Designing a minibinder against a DUF3237 protein

A tryptophan stands out from a strand of the target, a DUF3237 domain containing protein from leotiomyceta, and meets both a helix and a strand of the starting binder. This 67-residue minibinder lays two helices against the target and slots its terminal strand between two target strands, pairing backbones with both.

Target sequence: MQVNCKAGLYDDAVPHGIRTAIPIVEGEFRGPRLNGRVINLGADWGLTDPRTNIFSADTRYQIQTYDGAWIYVRTSGASQPGGESHLRVVFETGDRRYYWLNSVVSVAVLNSVLDYEGGYWLQIDVWNLGKEWTETPWVNGTTA

Starting binder: LSRLLSEELIDKMIRFEEEKASKEAGRPLTEEERRRFREERRKLLSEILDEVNKNNPDPDVTIVLYV

In silico complex, binder last:
């Protein structure tokens, strides 16, 4: 995967406005419990409301932790005054090391950090609402 | 910076801006132009990231994407 490859945009007029397909090319994530890379497999299927010109993100993509866990990510949410976006974030994984992500409710703020050659570097800061499960409450009776 | 971007990724971002400047100039940048450009862009990027981080403290994870 090229670090400097151009992102493509595919606009389509639909009943609710302009649907824009924005490929997610690459990336990295870092945090106290989550560290890894973004996989070149996914897109934002955003929608621009022609009545307000407000853009709403609608993304689905895959990330992988440096220790090899696959995590599915879905986000949605709209641009705000001042240019940032506020997002709902959903994580999903079958990996037991990160299984606690499946019950987390998360929100995020997206900022454009740098733009070039028709693409953007974006920073998405994510906060989990409340405490996560420290220990996943596995149901033992279903296996006995 | 460990929370946001690796130094390697920051260098990639600056190199893309250098390529844009060289294309607009119609020639390769000189060594001094390249050094000065990287210095100026690194400072600007650092200021942008400092402001974003100031306004968005203590995330549980930060995801940086190219789209």
């Amino acid at each position: 995967m090229q670090v400097n490859c151009k992102a493509g945009l595919y606009d389509d007029a639909v009943p609710h406005g302009i649907r824009t397909a924005i490929p997610i090319v690459e990336g990295e994530f870092r945090g106290p419990r989550l560290n890894g890379r973004v996989i070149n497999l996914g897109a934002d299927w955003g929608l621009t409301d022609p009545r307000t010109n407000i853009f709403s993100a609608d993304t689905r993509y895959q990330i992988q932790t440096y220790d090899g866990a696959w995590i599915y990510v879905r986000t949605s949410g709209a641009s705000q005054p001042g240019g940032e976006s506020h997002l709902r974030v959903v994580f999903e994984t079958g990996d037991r090391r990160y299984y606690w992500l499946n019950s987390v409710v998360s929100v995020a703020v997206l900022n454009s950090v740098l733009d070039y050659e028709g693409g953007y570097w974006l920073q998405i800061d994510v906060w989990n609402l409340g405490k996560e499960w420290t220990e996943t409450p596995w149901v033992n009776g279903t296996t006995a | 910076l460990s929370r946001l971007l690796s130094e390697e990724l920051i260098d990639k971002m600056i190199r893309f801006e250098e390529e844009k400047a060289s294309k607009e100039a119609g020639r390769p940048l000189t060594e001094e132009e390249r050094r000065r450009f990287r210095e100026e862009r690194r400072k600007l990027l650092s200021e942008i990231l400092d402001e974003v981080n100031k306004n968005n403290p203590d995330p549980d994870v930060t995801i940086v994407l190219y789209v």

All structures and binding effects described here are computed, not measured. Each mutant is made from the baseline, the best design so far, and compared with it.

Problem. Binder Pro57, in the loop before the strand, makes a backbone hydrogen bond to target Trp127, while the terminal Val67 nestles among target Ile22, Ile24, Tyr120 and Leu122. Is a mutant with Pro57Asn and Val67Tyr predicted to bind less or more avidly?

Solution. Far less avidly, so the baseline stays. No reliable bound structure emerges. Tyrosine may be too large for valine's niche, or the loop may miss proline's stiffness; the swaps cannot be separated.

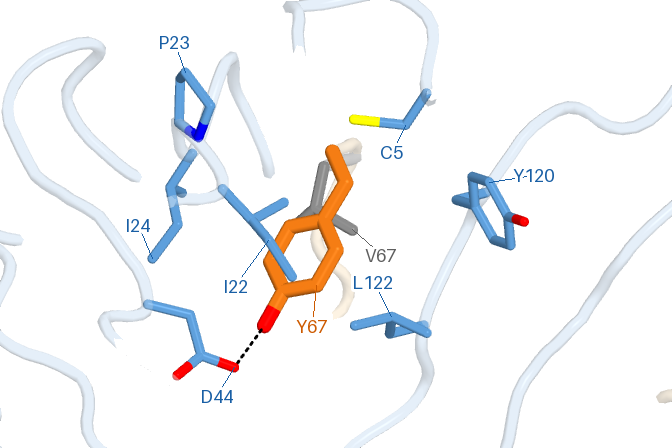
Val67Tyr, with the old side chain gray, the new one orange and target residues, including Ile22, Ile24, Tyr120 and Leu122, blue. Only one of the repeated predictions is pictured each time, with dashes for its possible hydrogen bonds; the text goes by what most predictions agree on, which may be fewer bonds.

Problem. Tyr66 of the binder strand lies against target Val25, Tyr116, Gly119, Tyr120 and the prominent tryptophan, Trp121. Is predicted binding better after Tyr66Arg, or not?

Solution. Better, yes, and the swap is kept. Arginine preserves the backbone pairing and much of the packing, adding a salt bridge to target Glu26 and a hydrogen bond to Tyr116. Its long stem and charged tip probably suit this aromatic patch bordered by an acid.

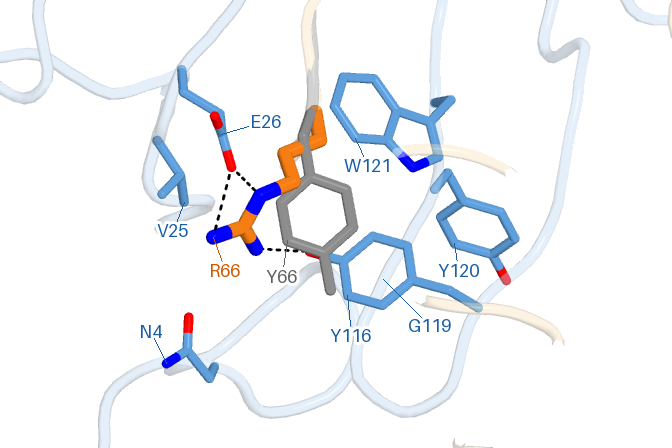
Tyr66Arg beside target Val25, Glu26, Tyr116 and Trp121.

Problem. Binder Leu65 touches target Ile24, Val38, Tyr61, Leu122 and Ile124, and its strand neighbour Arg66 pairs with target Glu26. Can you tell if Leu65Ile with Arg66Tyr compromises modelled binding?

Solution. Yes, it is compromised, and neither swap is kept. Ile65 no longer reaches target Tyr61, and Tyr66 gives up the salt bridge and the hydrogen bond to target Tyr116. Undoing the earlier gain could be explanation enough.

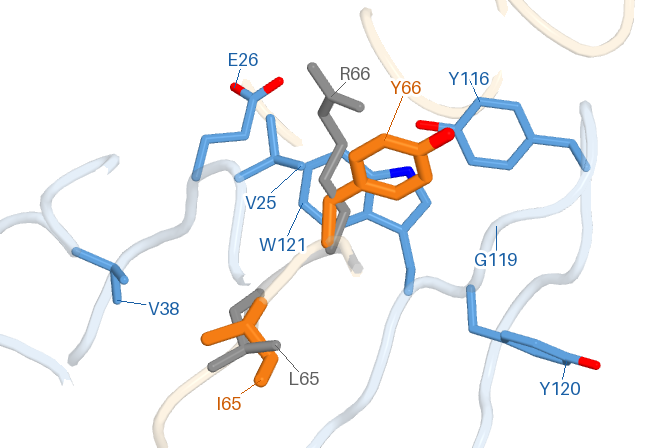
Arg66Tyr and Leu65Ile near target Glu26, Val38, Tyr116 and Trp121.

Problem. Val52, in the binder's second helix, rests on target Asn111. After Val52Thr, does predicted binding go down?

Solution. No, it stays about level, and the baseline stands. Threonine, similar in size to valine, touches the same asparagine, and its hydroxyl finds no hydrogen bond on the target.

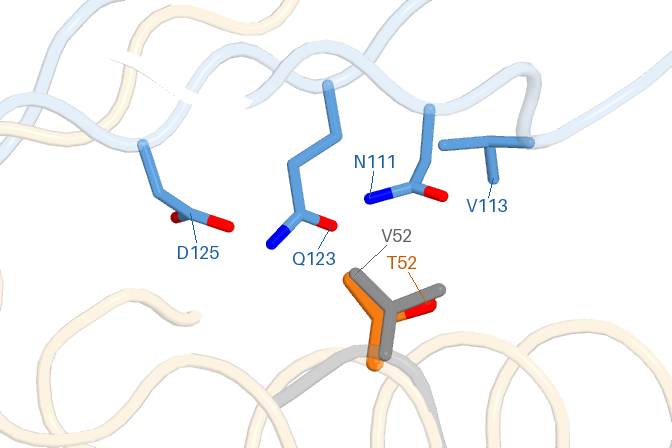
Val52Thr with target Asn111, Val113, Gln123 and Asp125.

Problem. In that helix, binder Leu45 only grazes target Val113, while Val52 still meets target Asn111. Does Leu45Ile with Val52Gln reduce the binder's expected hold?

Solution. No, the hold becomes firmer, and both swaps join the baseline. Ile45 settles against target Leu114, while Gln52 keeps the Asn111 contact and hydrogen bonds to the backbone of target Ser112. Glutamine's longer reach may achieve what threonine cannot, though either swap could supply the gain.

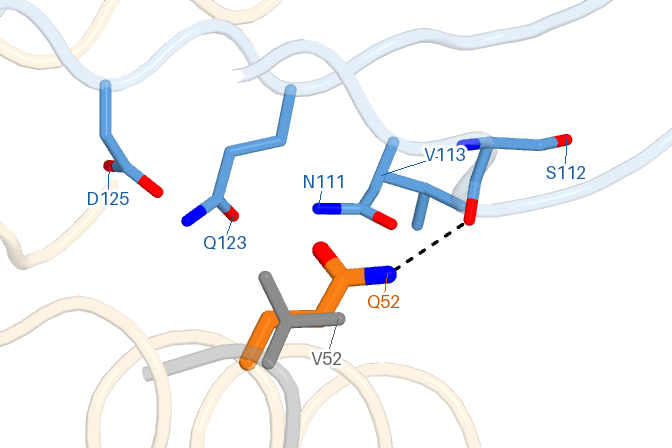
Val52Gln with target Asn111, Ser112 and Val113.

Problem. In the binder's first helix, Phe16 leans on target Tyr116 and Trp121, and Lys23 forms a salt bridge with target Glu117. With Phe16Leu and Lys23Pro, is the mutant predicted to bind less or more avidly?

Solution. Far less avidly, and both swaps are dropped. Leu16 still touches both rings, but Pro23 has no lasting contact with the target. Proline removes the charge and probably distorts the helix, although losing the ring at binder position 16 may also cost something.

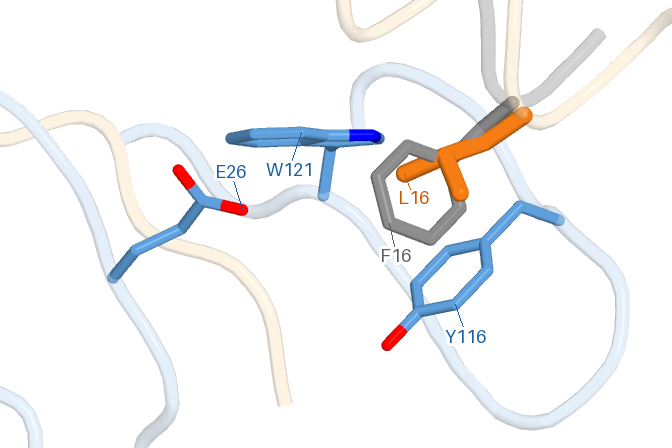
Phe16Leu beside target Glu26, Tyr116 and Trp121.

Problem. Binder Phe16 sits on those same rings, and the adjacent Glu17 merely brushes target Leu114, Asp115 and Tyr116. Is computed binding better after Phe16His and Glu17Gln, or not?

Solution. Better, yes, and both are carried forward. His16 retains the ring contacts and hydrogen bonds to target Trp121. Gln17 lies on target Leu114 and bonds to the backbone of Asp115, which also gains a salt bridge from binder Lys20. Removing a negative charge near that aspartate plausibly helps, but neither swap is tested alone.

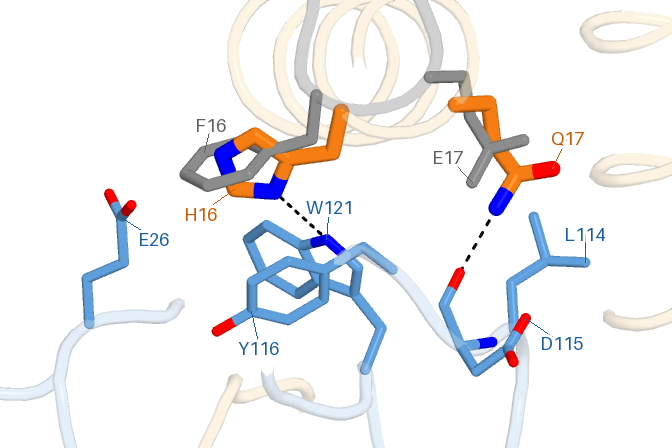
Phe16His and Glu17Gln with target Leu114, Asp115, Tyr116 and Trp121.

Problem. Val61, early in the binder strand, faces target Phe29, Leu34 and Val126. Can you tell if Val61Phe compromises predicted binding?

Solution. No, it is intact and about the same, so valine stays. The ring keeps those contacts and extends to target Phe91. This hydrophobic pocket apparently has spare room but offers little reward for filling it.

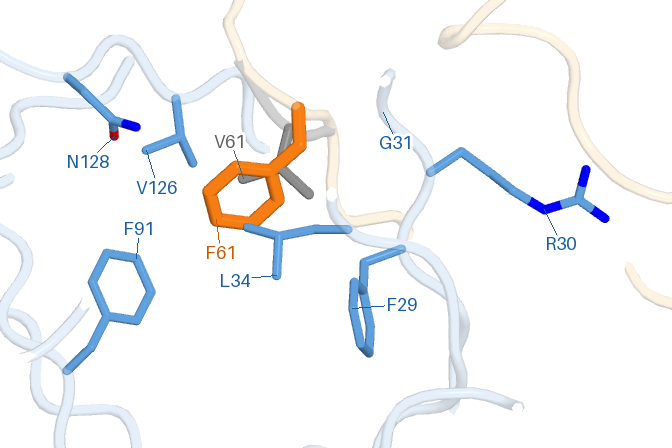
Val61Phe among target Phe29, Leu34, Phe91 and Val126.

Problem. Along the binder strand, Ile63 rests against target Phe29, and Arg66 bonds to target Glu26 and Tyr116. After Ile63Gln and Arg66Lys, does modelled binding go down?

Solution. Yes, it goes down steeply, and the baseline stands. Gln63 still meets target Phe29 and adds a hydrogen bond to Tyr61, while Lys66 keeps the salt bridge but loses the hydrogen bond to target Tyr116. Placing an amide in oily surroundings may cost more than its new bond repays, though this mutant alone cannot divide the blame.

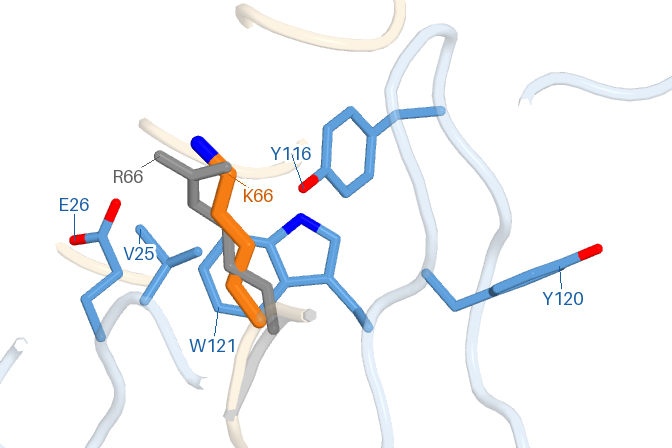
Arg66Lys beside target Val25, Glu26, Tyr116 and Trp121.

Problem. Binder Leu65 now contacts target Ile24, Tyr61, Leu122 and Ile124. Does Leu65Ile by itself reduce the predicted hold?

Solution. No, the hold is essentially unaffected, and leucine remains. Isoleucine trades target Tyr61 for Val38, seemingly an even exchange. This suggests that Arg66Tyr drives the loss seen when the two are combined.

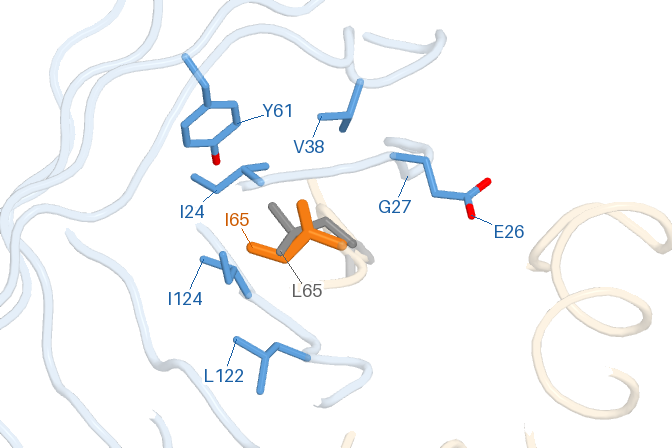
Leu65Ile among target Ile24, Val38, Tyr61, Leu122 and Ile124.

Problem. In the binder's first helix, Leu9 touches target Glu28 and Trp121, while Lys20 lies along target Tyr116 and pairs with Asp115. Is a mutant with Leu9Arg and Lys20Arg expected to bind less or more avidly?

Solution. Far less avidly, so neither swap survives. Arg9 still touches target Trp121 and forms a salt bridge with Glu26, but leaves Glu28. Arg20 keeps the bridge to target Asp115 without lysine's packing, and binder Ser6, Lys23 and Ile48 also lose contacts. The bulkier side chains may unsettle the helices, with the share of each unknown.

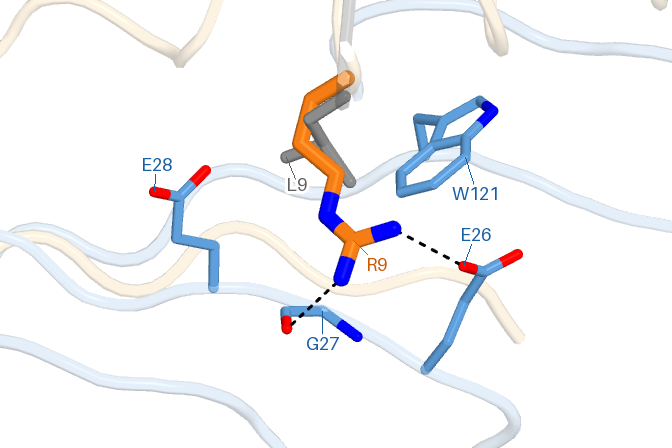
Leu9Arg with target Glu26, Gly27, Glu28 and Trp121.

Problem. Thr62 of the binder strand touches target Gln123 and hydrogen bonds to Asp125. Is predicted binding better after Thr62Val, or not?

Solution. Not better; it is about unchanged, and threonine stays. Valine preserves the packing and the backbone pairing with target Arg30. The bond to Asp125 disappears, as does one from binder Asn53 to target Gln123, so these probably contribute little.

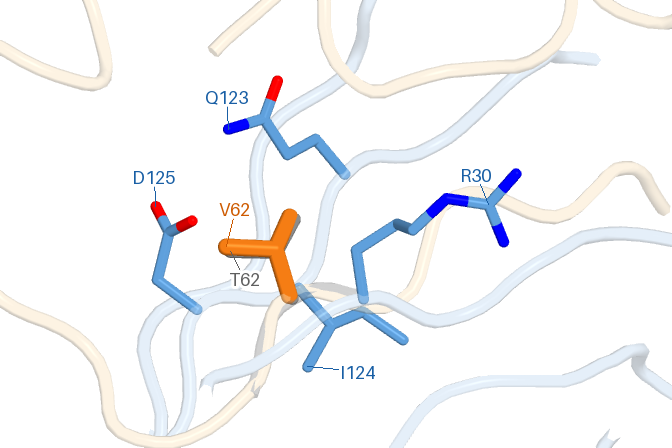
Thr62Val beside target Arg30, Gln123 and Asp125.

Problem. Binder Arg66 engages both target Glu26 and Tyr116. Can you tell if Arg66Lys alone compromises computed binding?

Solution. Yes, it is compromised, and arginine is retained. Lysine keeps the salt bridge but lacks the hydrogen bond to Tyr116, and binder Leu65 slips off target Ile24. Arginine's branched tip therefore seems to matter beyond its charge. The steeper fall with Ile63Gln included implies that glutamine does harm of its own.

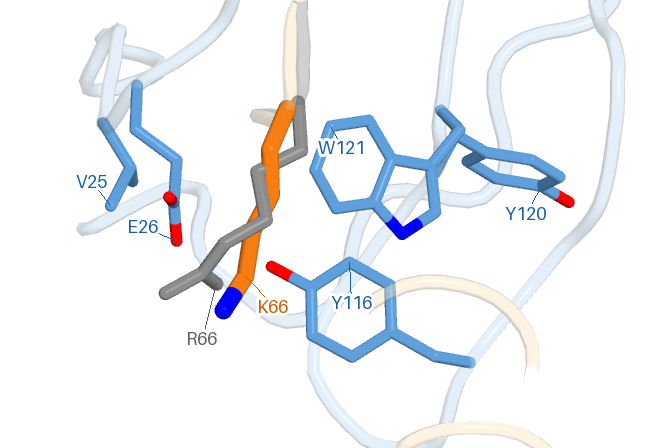
Arg66Lys with target Glu26, Tyr116, Tyr120 and Trp121.

Problem. Binder Val61 points into the pocket of target Phe29, Leu34 and Val126. After Val61Leu, does predicted binding go down?

Solution. No, it stays roughly level, and the baseline is unchanged. Like phenylalanine, leucine adds a contact with target Phe91, which again suggests that valine already fills enough of the pocket.

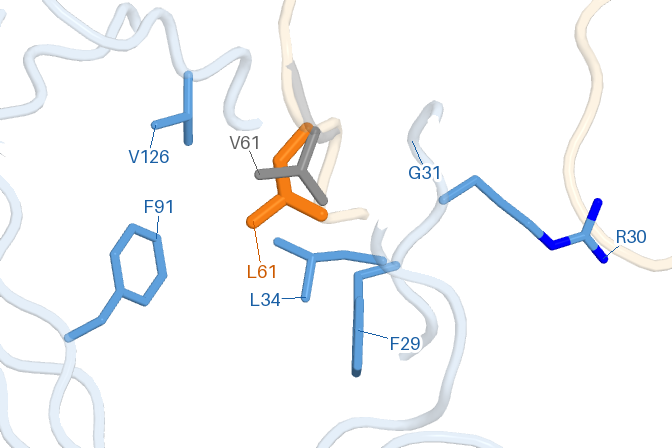
Val61Leu among target Phe29, Leu34, Phe91 and Val126.

Problem. Pro59, in the binder loop just before the strand, lies against target Asp125 and Trp127. Does Pro59Lys reduce the modelled hold?

Solution. No, the hold is much the same, and the swap is not kept. Lysine maintains both contacts and adds a salt bridge to Asp125. That bridge may only just repay the cost of shedding water and restraining a flexible side chain.

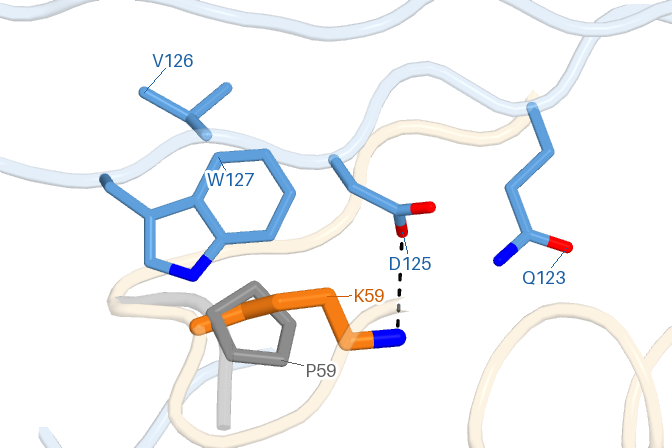
Pro59Lys beside target Gln123, Asp125 and Trp127.

Problem. Binder Pro59 thus still rests on target Asp125 and Trp127. Is the Pro59Ala mutant predicted to bind less or more avidly than the baseline?

Solution. More avidly, and the swap is kept. Alanine touches the same residues, so local contacts do not explain the gain. Elsewhere, binder Leu1 and Leu4 settle on target Gln123 and Arg30 respectively, while binder Asn53 and Asn56 lose contacts. A small residue may let the binder reseat itself; since lysine brings no gain, removing proline is unlikely to be the whole reason.

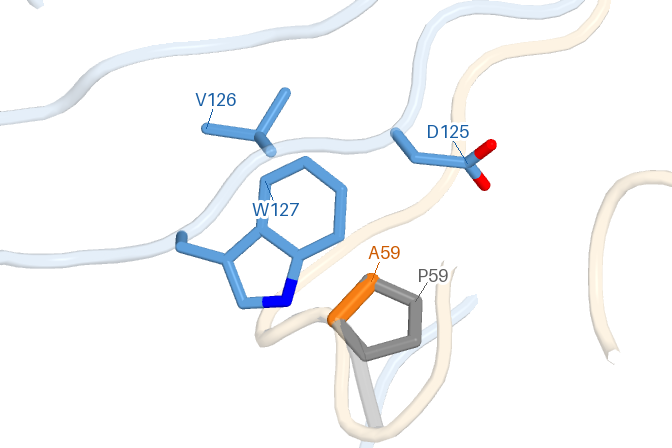
Pro59Ala beside target Asp125, Val126 and Trp127.

The best design overall carries Phe16His, Glu17Gln, Leu45Ile, Val52Gln, Pro59Ala and Tyr66Arg. It is predicted to bind far better than the starting binder, and its interface is modelled with confidence.

Final binder: LSRLLSEELIDKMIRHQEEKASKEAGRPLTEEERRRFREERRKLISEILDEQNKNNPDADVTIVLRV

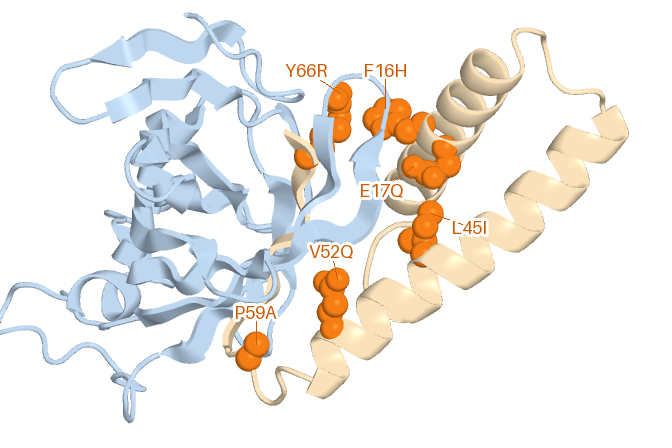
The whole final complex, with the target pale blue, the binder pale orange and side chains that differ from the start as orange spheres.

Against this target, the predictions favor a binder strand, positions 60 to 67, that pairs backbones on both edges and presents hydrophobic side chains at 61, 63, 65 and 67. Valine suffices at 61, and leucine or isoleucine serves at 65. On the opposite face, position 62 accepts threonine or valine, while 66 prefers arginine, which bonds to both target Glu26 and Tyr116. In the preceding loop, alanine does best of the residues tried at 59.

In the binder's helices, the predictions favor covering target Val113, Leu114, Tyr116 and Trp121 while offering hydrogen bonds nearby. His16 with Gln17, and Ile45 with Gln52, are each supported as pairs. The predictions disfavor lysine or tyrosine at 66 and, by inference, glutamine at 63. They also warn against Asn57 with Tyr67, Leu16 with a helical Pro23, and arginines at both 9 and 20. An added salt bridge or a larger side chain does not by itself promise better predicted binding.